The target is the crossover junction endodeoxyribonuclease RuvC from the Parcubacteria group.

Target sequence: MRILGIDPGIAIVGWGLVEVSGRTLRCIDYGTIKTSKESLKDERLKTIAFSLNLLLEKMKPDVIAVEQLFFAKNRKTAITVAEARGVILATSSGWGELTEITPLQVKQFIAFSGRANKLKVGQMVQKILKLKEMPRPDDAADALAIASCVAFYRNKIRL

Starting nanobody, numbered sequentially along the chain: QVQLVESGGGLVQAGGSLRLSCAASGFTLNTGILWWYRQAPGKEREWVAAIDLGLGLGWYADSVKGRFTISRDNAKNTVYLQMNSLKPEDTAVYYCNVVLKRRGRKPLTYWGQGTQVTVSA

A model of the two together, with the target as the first chain:
Amino acid sequence: MRILGIDPGIAIVGWGLVEVSGRTLRCIDYGTIKTSKESLKDERLKTIAFSLNLLLEKMKPDVIAVEQLFFAKNRKTAITVAEARGVILATSSGWGELTEITPLQVKQFIAFSGRANKLKVGQMVQKILKLKEMPRPDDAADALAIASCVAFYRNKIRL
Amino acid sequence: QVQLVESGGGLVQAGGSLRLSCAASGFTLNTGILWWYRQAPGKEREWVAAIDLGLGLGWYADSVKGRFTISRDNAKNTVYLQMNSLKPEDTAVYYCNVVLKRRGRKPLTYWGQGTQVTVSA
């Protein structure tokens, strides 16, 4: 089972693809979709839609997991992320099983994995996925965490 | 019977135009993505244009932007690729590929057989 995690944003959209085989989790690939801050918002959103369609065609996930916008302190930042997230949801719909995950669920998953350690998300994802190096940038690491979190909450893996 | 059939390829001089068609039978081009790919001899298949069948939004590779236009005719269940200002490097077999989105399930994917486009200097 292939799970694609998506960390929404306007400037940077993180993505991470993991595969569940038996009771183990493996990283297939990860990266980002970037848009230019010098482009108009509609052009940036179209770039996200296109790049995501191309990614979905290439990666062929079974499950697409998108983090919910659950808590925002800055109204302008929250609105922009919500706009990008809306495009991501609409674009991802029909490529596979679309599911959403809360930041709290991701945080709880990290806590269980971290065994009370105060590791950054990237370090924890590195350990869970047995990566030689910490995944970069942070947006991609977050996306891998989202994908791994879905596998965990669906009882497909043990930590 | 489900089919995608490309047509409209041929030989054309540099600077000329061709219109490719991708006609669907056995299913409706209503939701999903239709992709135009091309493959030149000895090269990997590359994407050149796409249309979102639901929204009508089109995208183009940088190498064809401003020269190629993707459009559709719902009554004929057909998508077109208008290719203007053709260059010798546009020479390839052109394929249409449809990814039909389905709620809660993996999409269905169909490929055409391809149509040859040859642009002479």
């Amino acid at each position: 089972m292939r799970i694609l995690g998506i960390d929404p944003g306007i400037a940077i959209v993180g993505w991470g693809l993991v595969e569940v085989s038996g009771r183990t989790l493996r990283c297939i690939d990860y990266g980002t979709i970037k848009t230019s801050k010098e482009s108009l918002k509609d052009e940036r959103l179209k770039t996200i839609a296109f790049s995501l369609n191309l990614l979905l065609e290439k990666m062929k996930p079974d499950v697409i997991a998108v983090e919910q916008l659950f808590f925002a302190k800055n109204r302008k930042t929250a609105i922009t992320v919500a706009e990008a997230r809306g495009v991501i949801l609409a674009t991802s719909s029909g490529w596979g099983e679309l599911t959403e995950i809360t930041p709290l669920q991701v945080k709880q998953f990290i806590a269980f994995s971290g065994r009370a350690n105060k590791l950054k998300v990237g370090q924890m994802v590195q350990k869970i996925l047995k990566l030689k190096e910490m995944p970069r940038p942070d947006d991609a690491a977050d996306a891998l965490a989202i994908a791994s979190c879905v596998a965990f909450y669906r009882n497909k893996i043990r930590l | 019977q489900v089919q995608l059939v490309e047509s409209g390829g041929g030989l054309v001089q540099a600077g000329g135009s061709l219109r490719l068609s991708c006609a669907a039978s056995g299913f409706t081009l209503n939701t999903g993505i239709l992709w135009w790919y091309r493959q030149a001899p000895g090269k990997e298949r590359e994407w050149v244009a796409a249309i979102d069948l639901g929204l009508g939004l089109g995208w183009y590779a940088d190498s064809v932007k401003g020269r190629f236009t993707i459009s559709r005719d719902n009554a004929k269940n057909t998508v077109y690729l208008q290719m203007n200002s053709l260059k010798p490097e546009d020479t390839a077999v052109y394929y249409c590929n449809v990814v039909l989105k389905r709620r809660g399930r993996k999409p269905l994917t169909y490929w055409g057989q391809g149509t040859q486009v040859t642009v002479s200097a």

All structures here are computed, and every effect on binding is inferred from how the predicted interfaces are rated, with nothing measured.

If V99L is engineered into the binder's CDR3, the target is predicted to find it a looser partner. Leucine keeps the hydrophobic character of valine and reaches a little farther. Neither this candidate nor the starting sequence is placed on the target with confidence, so contacts cannot explain the loss. The starting sequence remains the working design.

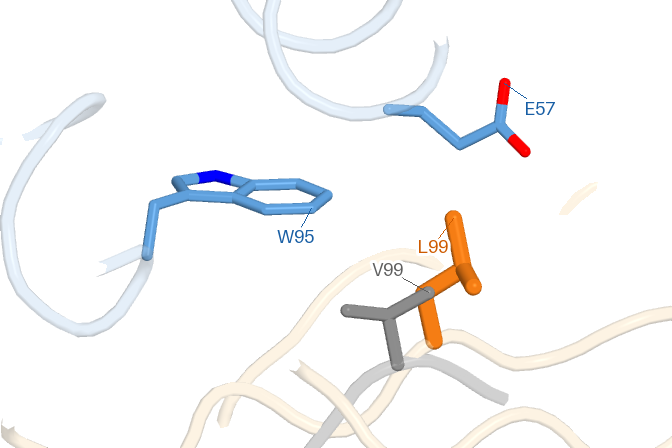
V99L beside target residues E57 and W95, with the old side chain in gray, the new one in orange and the target's residues in blue. In every panel, a dashed line is a polar contact in that particular model; the text follows the consensus of the predictions, so the two can differ.

Per the model, R105S in CDR3 probably does little to alter affinity for the target. With arginine there is no dependable binding arrangement, while the small, neutral serine just grazes the target's G94, W95 and G96. Such light contact seems to add little, and the mutation is not kept.

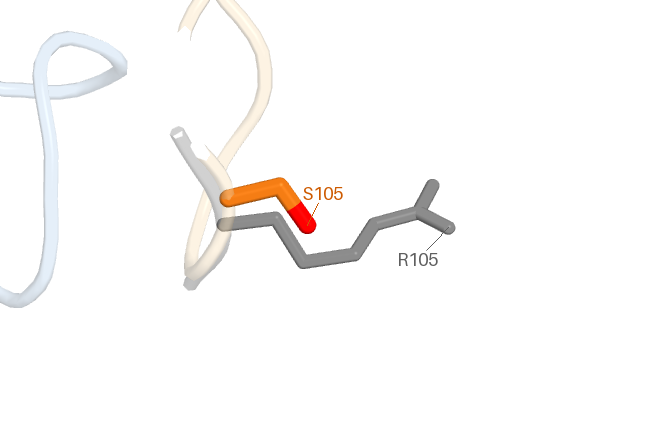
R105S, with no target residue close enough to be drawn.

The W59L form of the binder is expected to grip the target less tightly. The mutation replaces a broad aromatic ring in CDR2 with a smaller side chain that cannot donate a hydrogen bond. The placement is uncertain both before and after, so the loss cannot be traced to a particular contact. W59 stays.

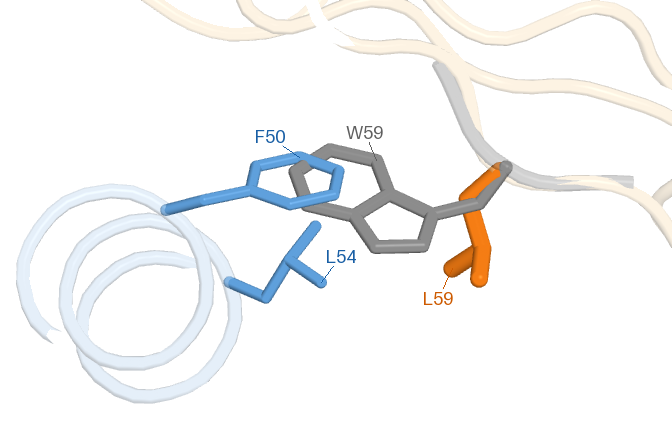
W59L with target residues F50 and L54, the old binder laid onto the new pose.

From what the model says, P107A in CDR3 likely diminishes binding. Proline restricts the backbone, and alanine may leave the loop more flexible. That is only a conjecture, since neither version settles convincingly on the target. The working design keeps its proline.

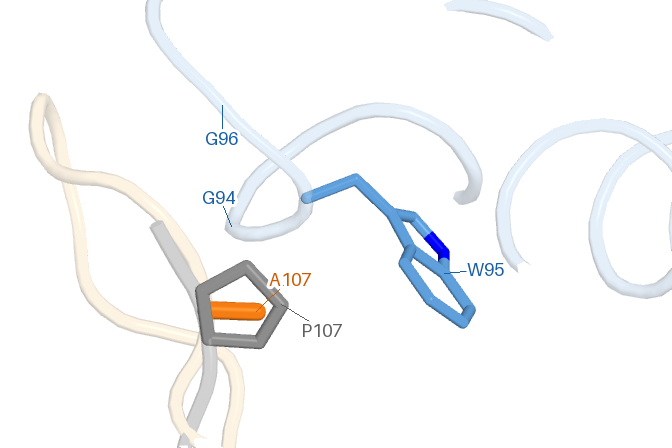
P107A near target residues G94, W95 and G96.

The predicted outcome of K101I, also in CDR3, is a loss in engagement of the target. A flexible, positively charged side chain gives way to a branched hydrocarbon. Again there is no reliable complex from which to read a cause, and the lysine is retained.

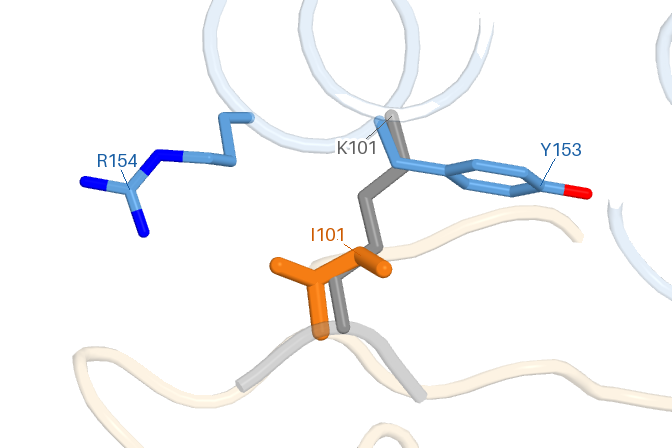
K101I with target residues Y153 and R154, the old binder laid onto the new pose.

With I33V engineered into CDR1, the target should find the binder a tighter partner, according to the model. The isoleucine version has no trustworthy placement, whereas this candidate docks with V33 resting against N53, on a helix of the target. Valine is shorter by one carbon but keeps the branched, nonpolar shape, and the trimming may let the two surfaces fit together. I33V enters the working design.

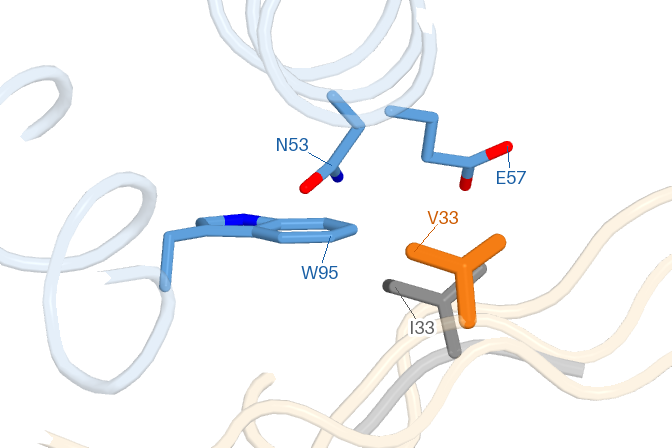
I33V among target residues N53, E57 and W95.

W35Y in CDR1 probably boosts affinity for the target, per the model. The tryptophan lies against the target's F50, L54 and E57 and forms a hydrogen bond with E57. Tyrosine gives up F50 but preserves the rest, with a hydroxyl well suited to a glutamate's carboxylate. Since no contact is added, the gain may come from a better fit of the slimmer ring or better hydrogen-bond geometry. The working design now carries I33V and W35Y.

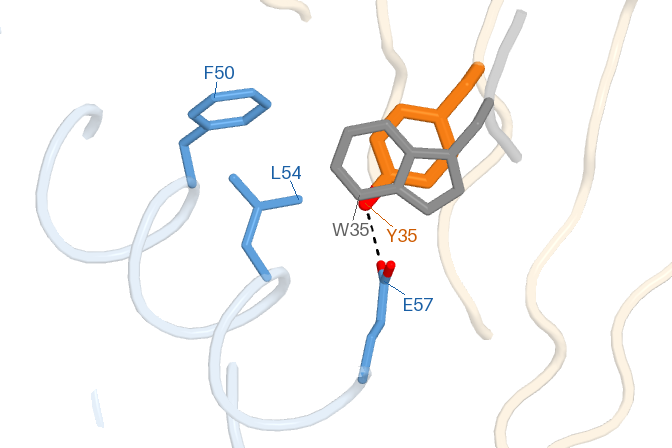
W35Y beside target residues F50, L54 and E57.

The L55T form of the binder is predicted to grip the target far less tightly. In the working design this CDR2 leucine leans on the target's helical A90; with threonine, the complex is no longer modelled with confidence. A shorter, partly polar side chain is probably a poor partner for the alanine's methyl group. L55 is kept.

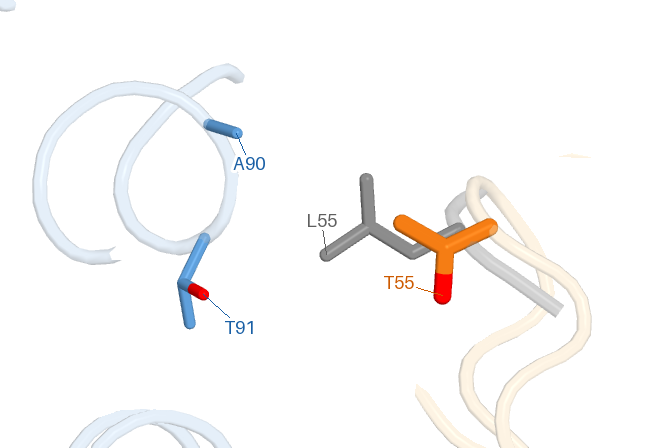
L55T with target residues A90 and T91, the variant laid onto the earlier design's pose.

The model suggests that K106W in CDR3 has little or no effect on binding. The lysine only brushes the target's K60, while tryptophan lies firmly against it, and the binder's R103 gains a backbone-to-backbone hydrogen bond with the target's G94. These additions bring no clear advantage, for reasons the contacts do not reveal. The working design retains K106.

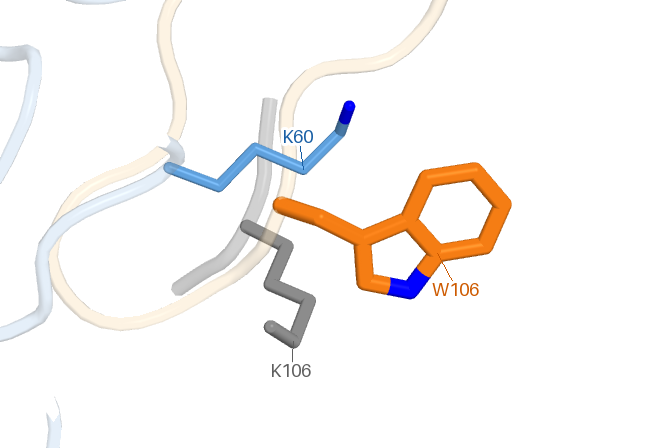
K106W next to target residue K60.

For engagement of the target, the computed outcome of V33N in CDR1 is a large loss. Valine sits against the target's N53, but the asparagine candidate has no credible docking. Although an amide might look like a natural partner for another amide, this position appears to need a compact nonpolar surface. V33 stays.

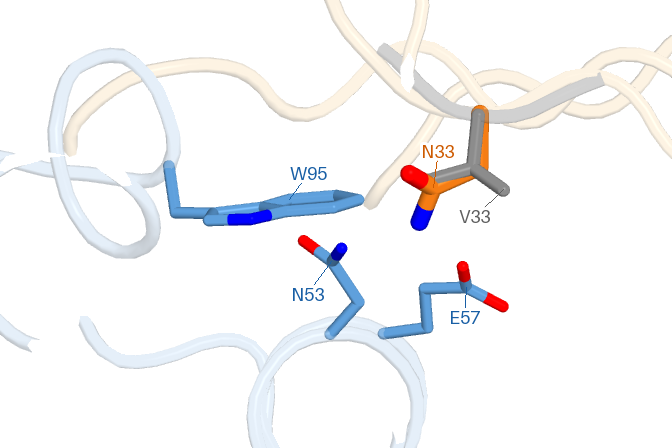
V33N with target residues N53, E57 and W95, the variant laid onto the earlier design's pose.

If Y35L is built into CDR1, the target is expected to find the binder a much looser partner. Tyrosine contacts the target's L54 and E57 and forms a hydrogen bond with the glutamate; with leucine, the placement becomes uncertain. Both tryptophan and tyrosine offer a flat ring and a hydrogen-bond donor, and leucine offers neither, so one or both features probably matter. The tyrosine is retained.

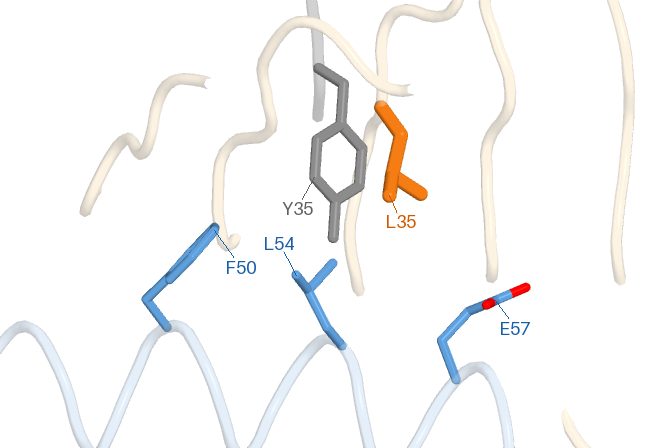
Y35L beside target residues F50, L54 and E57.

Per the model, V99H in CDR3 probably lowers affinity sharply. Valine nestles against the target's E57 and W95, whereas histidine leaves no well-defined complex. Leucine also fared worse here, though in the starting sequence, so the common difficulty may be a side chain too large for the space. The working design keeps V99.

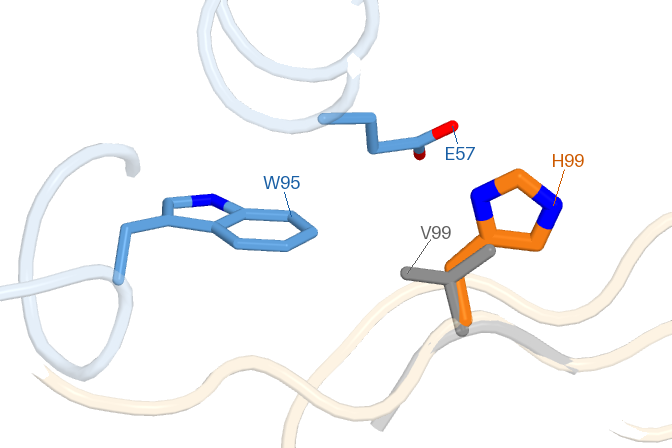
V99H with target residues E57 and W95, the variant laid onto the earlier design's pose.

In its D52L form, the binder is predicted to hold the target much less tightly. This CDR2 aspartate forms a hydrogen bond with the target's N53. Leucine has a similar branched outline but no side-chain oxygen to accept that bond, and the candidate loses its confident placement. The polar pairing seems important, and D52 remains.

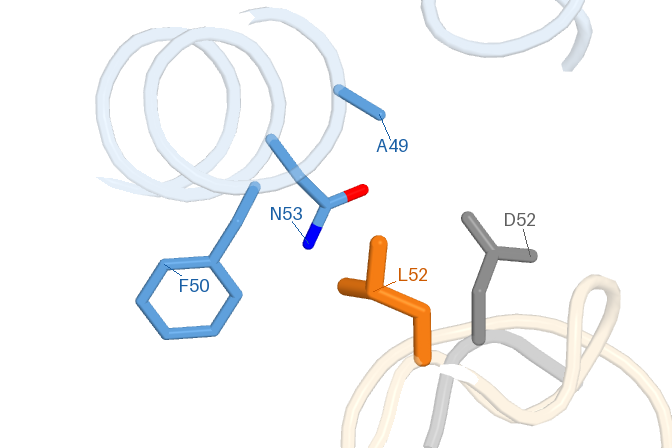
D52L near target residues A49, F50 and N53.

From what the model says, G58R in CDR2 likely enhances binding. Glycine makes a hydrogen bond to the target's K46 through its backbone, and arginine does the same without adding a side-chain contact. The contacts therefore do not explain the gain, although replacing a flexible glycine might steady the loop. G58R joins I33V and W35Y in the working design.

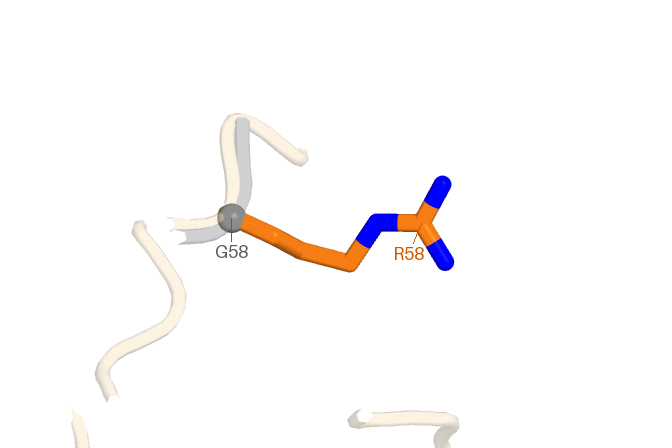
G58R, with no target residue near enough to be drawn.

The modelled outcome of V33S in CDR1 is a steep loss of engagement. Where valine presses against the target's N53, serine only skims N53 and E57. The binder's A50 comes into contact with the target's F50, but this does not make up the difference. Taken with the isoleucine and asparagine results, this suggests that position 33 needs both valine's size and its nonpolar character. The mutation is dropped.

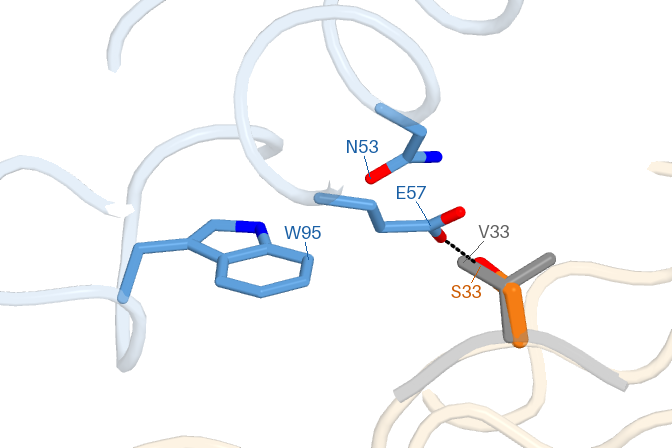
V33S among target residues N53, E57 and W95.

Once K101L is engineered into CDR3, the target is predicted to find the binder a far looser partner. Lysine lies along the target's G94 and W95 and forms hydrogen bonds with the backbone of T91 and S93. Leucine preserves the packing but loses those bonds, and the bond between the binder's D52 and the target's N53 disappears too. Isoleucine was also unfavorable in the starting sequence, so lysine's amino group probably supplies something a hydrocarbon cannot. K101 is kept.

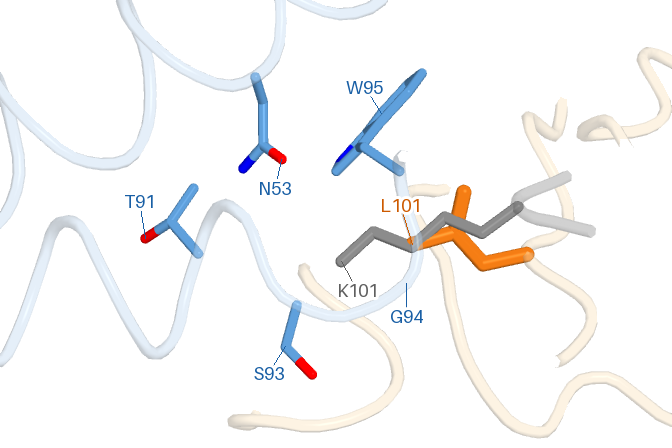
K101L with target residues N53, T91, S93, G94 and W95.

L57P in CDR2 probably lowers affinity for the target, according to the model. The leucine makes only glancing contact with the target's A49, and proline has no consistent contact at all. With so little packing to lose, the cost may lie partly in proline constraining the backbone next to the binder's R58 and W59. The leucine stays.

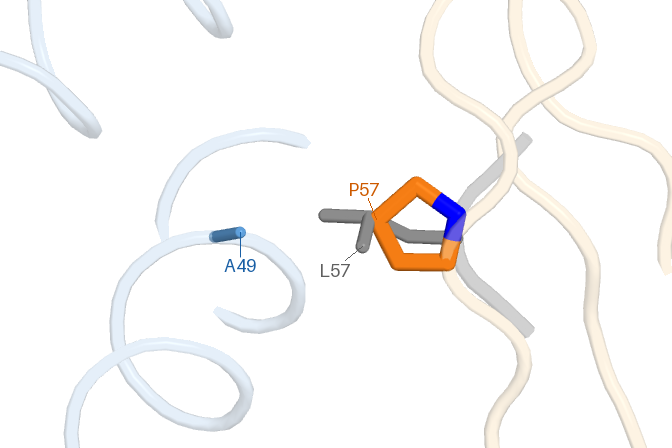
L57P near target residue A49.

The W59F form of the binder is expected to grip the target far less tightly. In CDR2, tryptophan spreads over the target's K46, A49 and F50 and forms a hydrogen bond with the backbone of K46. Phenylalanine still meets K46 and F50 but loses both A49 and the bond. Together with the earlier leucine result, this suggests that hydrophobicity is insufficient without the indole's breadth or its NH group. W59 is retained.

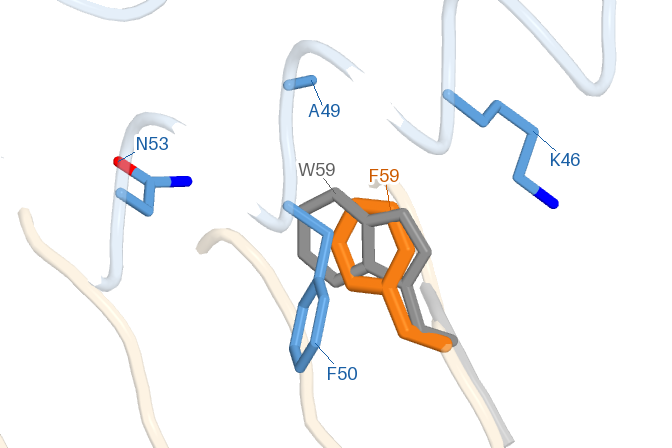
W59F beside target residues K46, A49, F50 and N53.

The best design overall carries I33V, W35Y and G58R. It is predicted to bind far better than the starting nanobody, and its interface is modelled with confidence.

Final sequence: QVQLVESGGGLVQAGGSLRLSCAASGFTLNTGVLYWYRQAPGKEREWVAAIDLGLGLRWYADSVKGRFTISRDNAKNTVYLQMNSLKPEDTAVYYCNVVLKRRGRKPLTYWGQGTQVTVSA

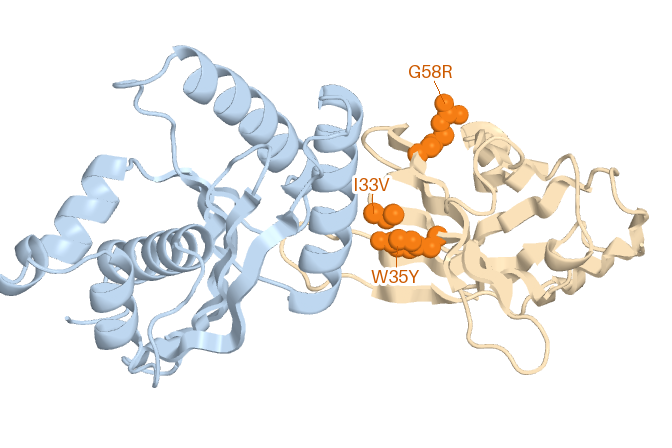
The whole final complex, with the target in pale blue, the binder in pale orange and the side chains that differ from the start as orange spheres.

Along the target's helical surface from K46 to E57, the predictions favor closely fitted side chains with well-placed hydrogen bonds. The binder's W59 covers the target's K46, A49 and F50 and bonds to the K46 backbone, while the framework residue W47 also rests on F50. The target's N53 is best met by a compact valine at binder position 33 and a hydrogen-bonding aspartate at 52. Its L54 and E57 suit an aromatic donor at 35, with tyrosine preferred to tryptophan. Arginine is favored over glycine at binder position 58, though its contact runs through the backbone.

Around the target's A90 to W95, the predictions favor leucine at binder position 55 against A90, a small valine at 99 against E57 and W95, and lysine at 101, which pairs packing on G94 and W95 with hydrogen bonds to the T91 and S93 backbone. The binder's P107 rests on the target's K60 and W95. In the final complex, the binder's K106 also bonds to the K60 backbone and forms a salt bridge with the target's D62, although tryptophan at 106 fared about as well in an earlier design.

The predictions argue against purely hydrophobic replacements for the hydrogen-bonding side chains at binder positions 35, 52, 59 and 101, polar residues at 33 and 55, and extra bulk at 33 and 99. They also disfavor introducing proline at 57 or removing it at 107. On this target, the fit and chemistry of each contact appear to matter more than added contact alone.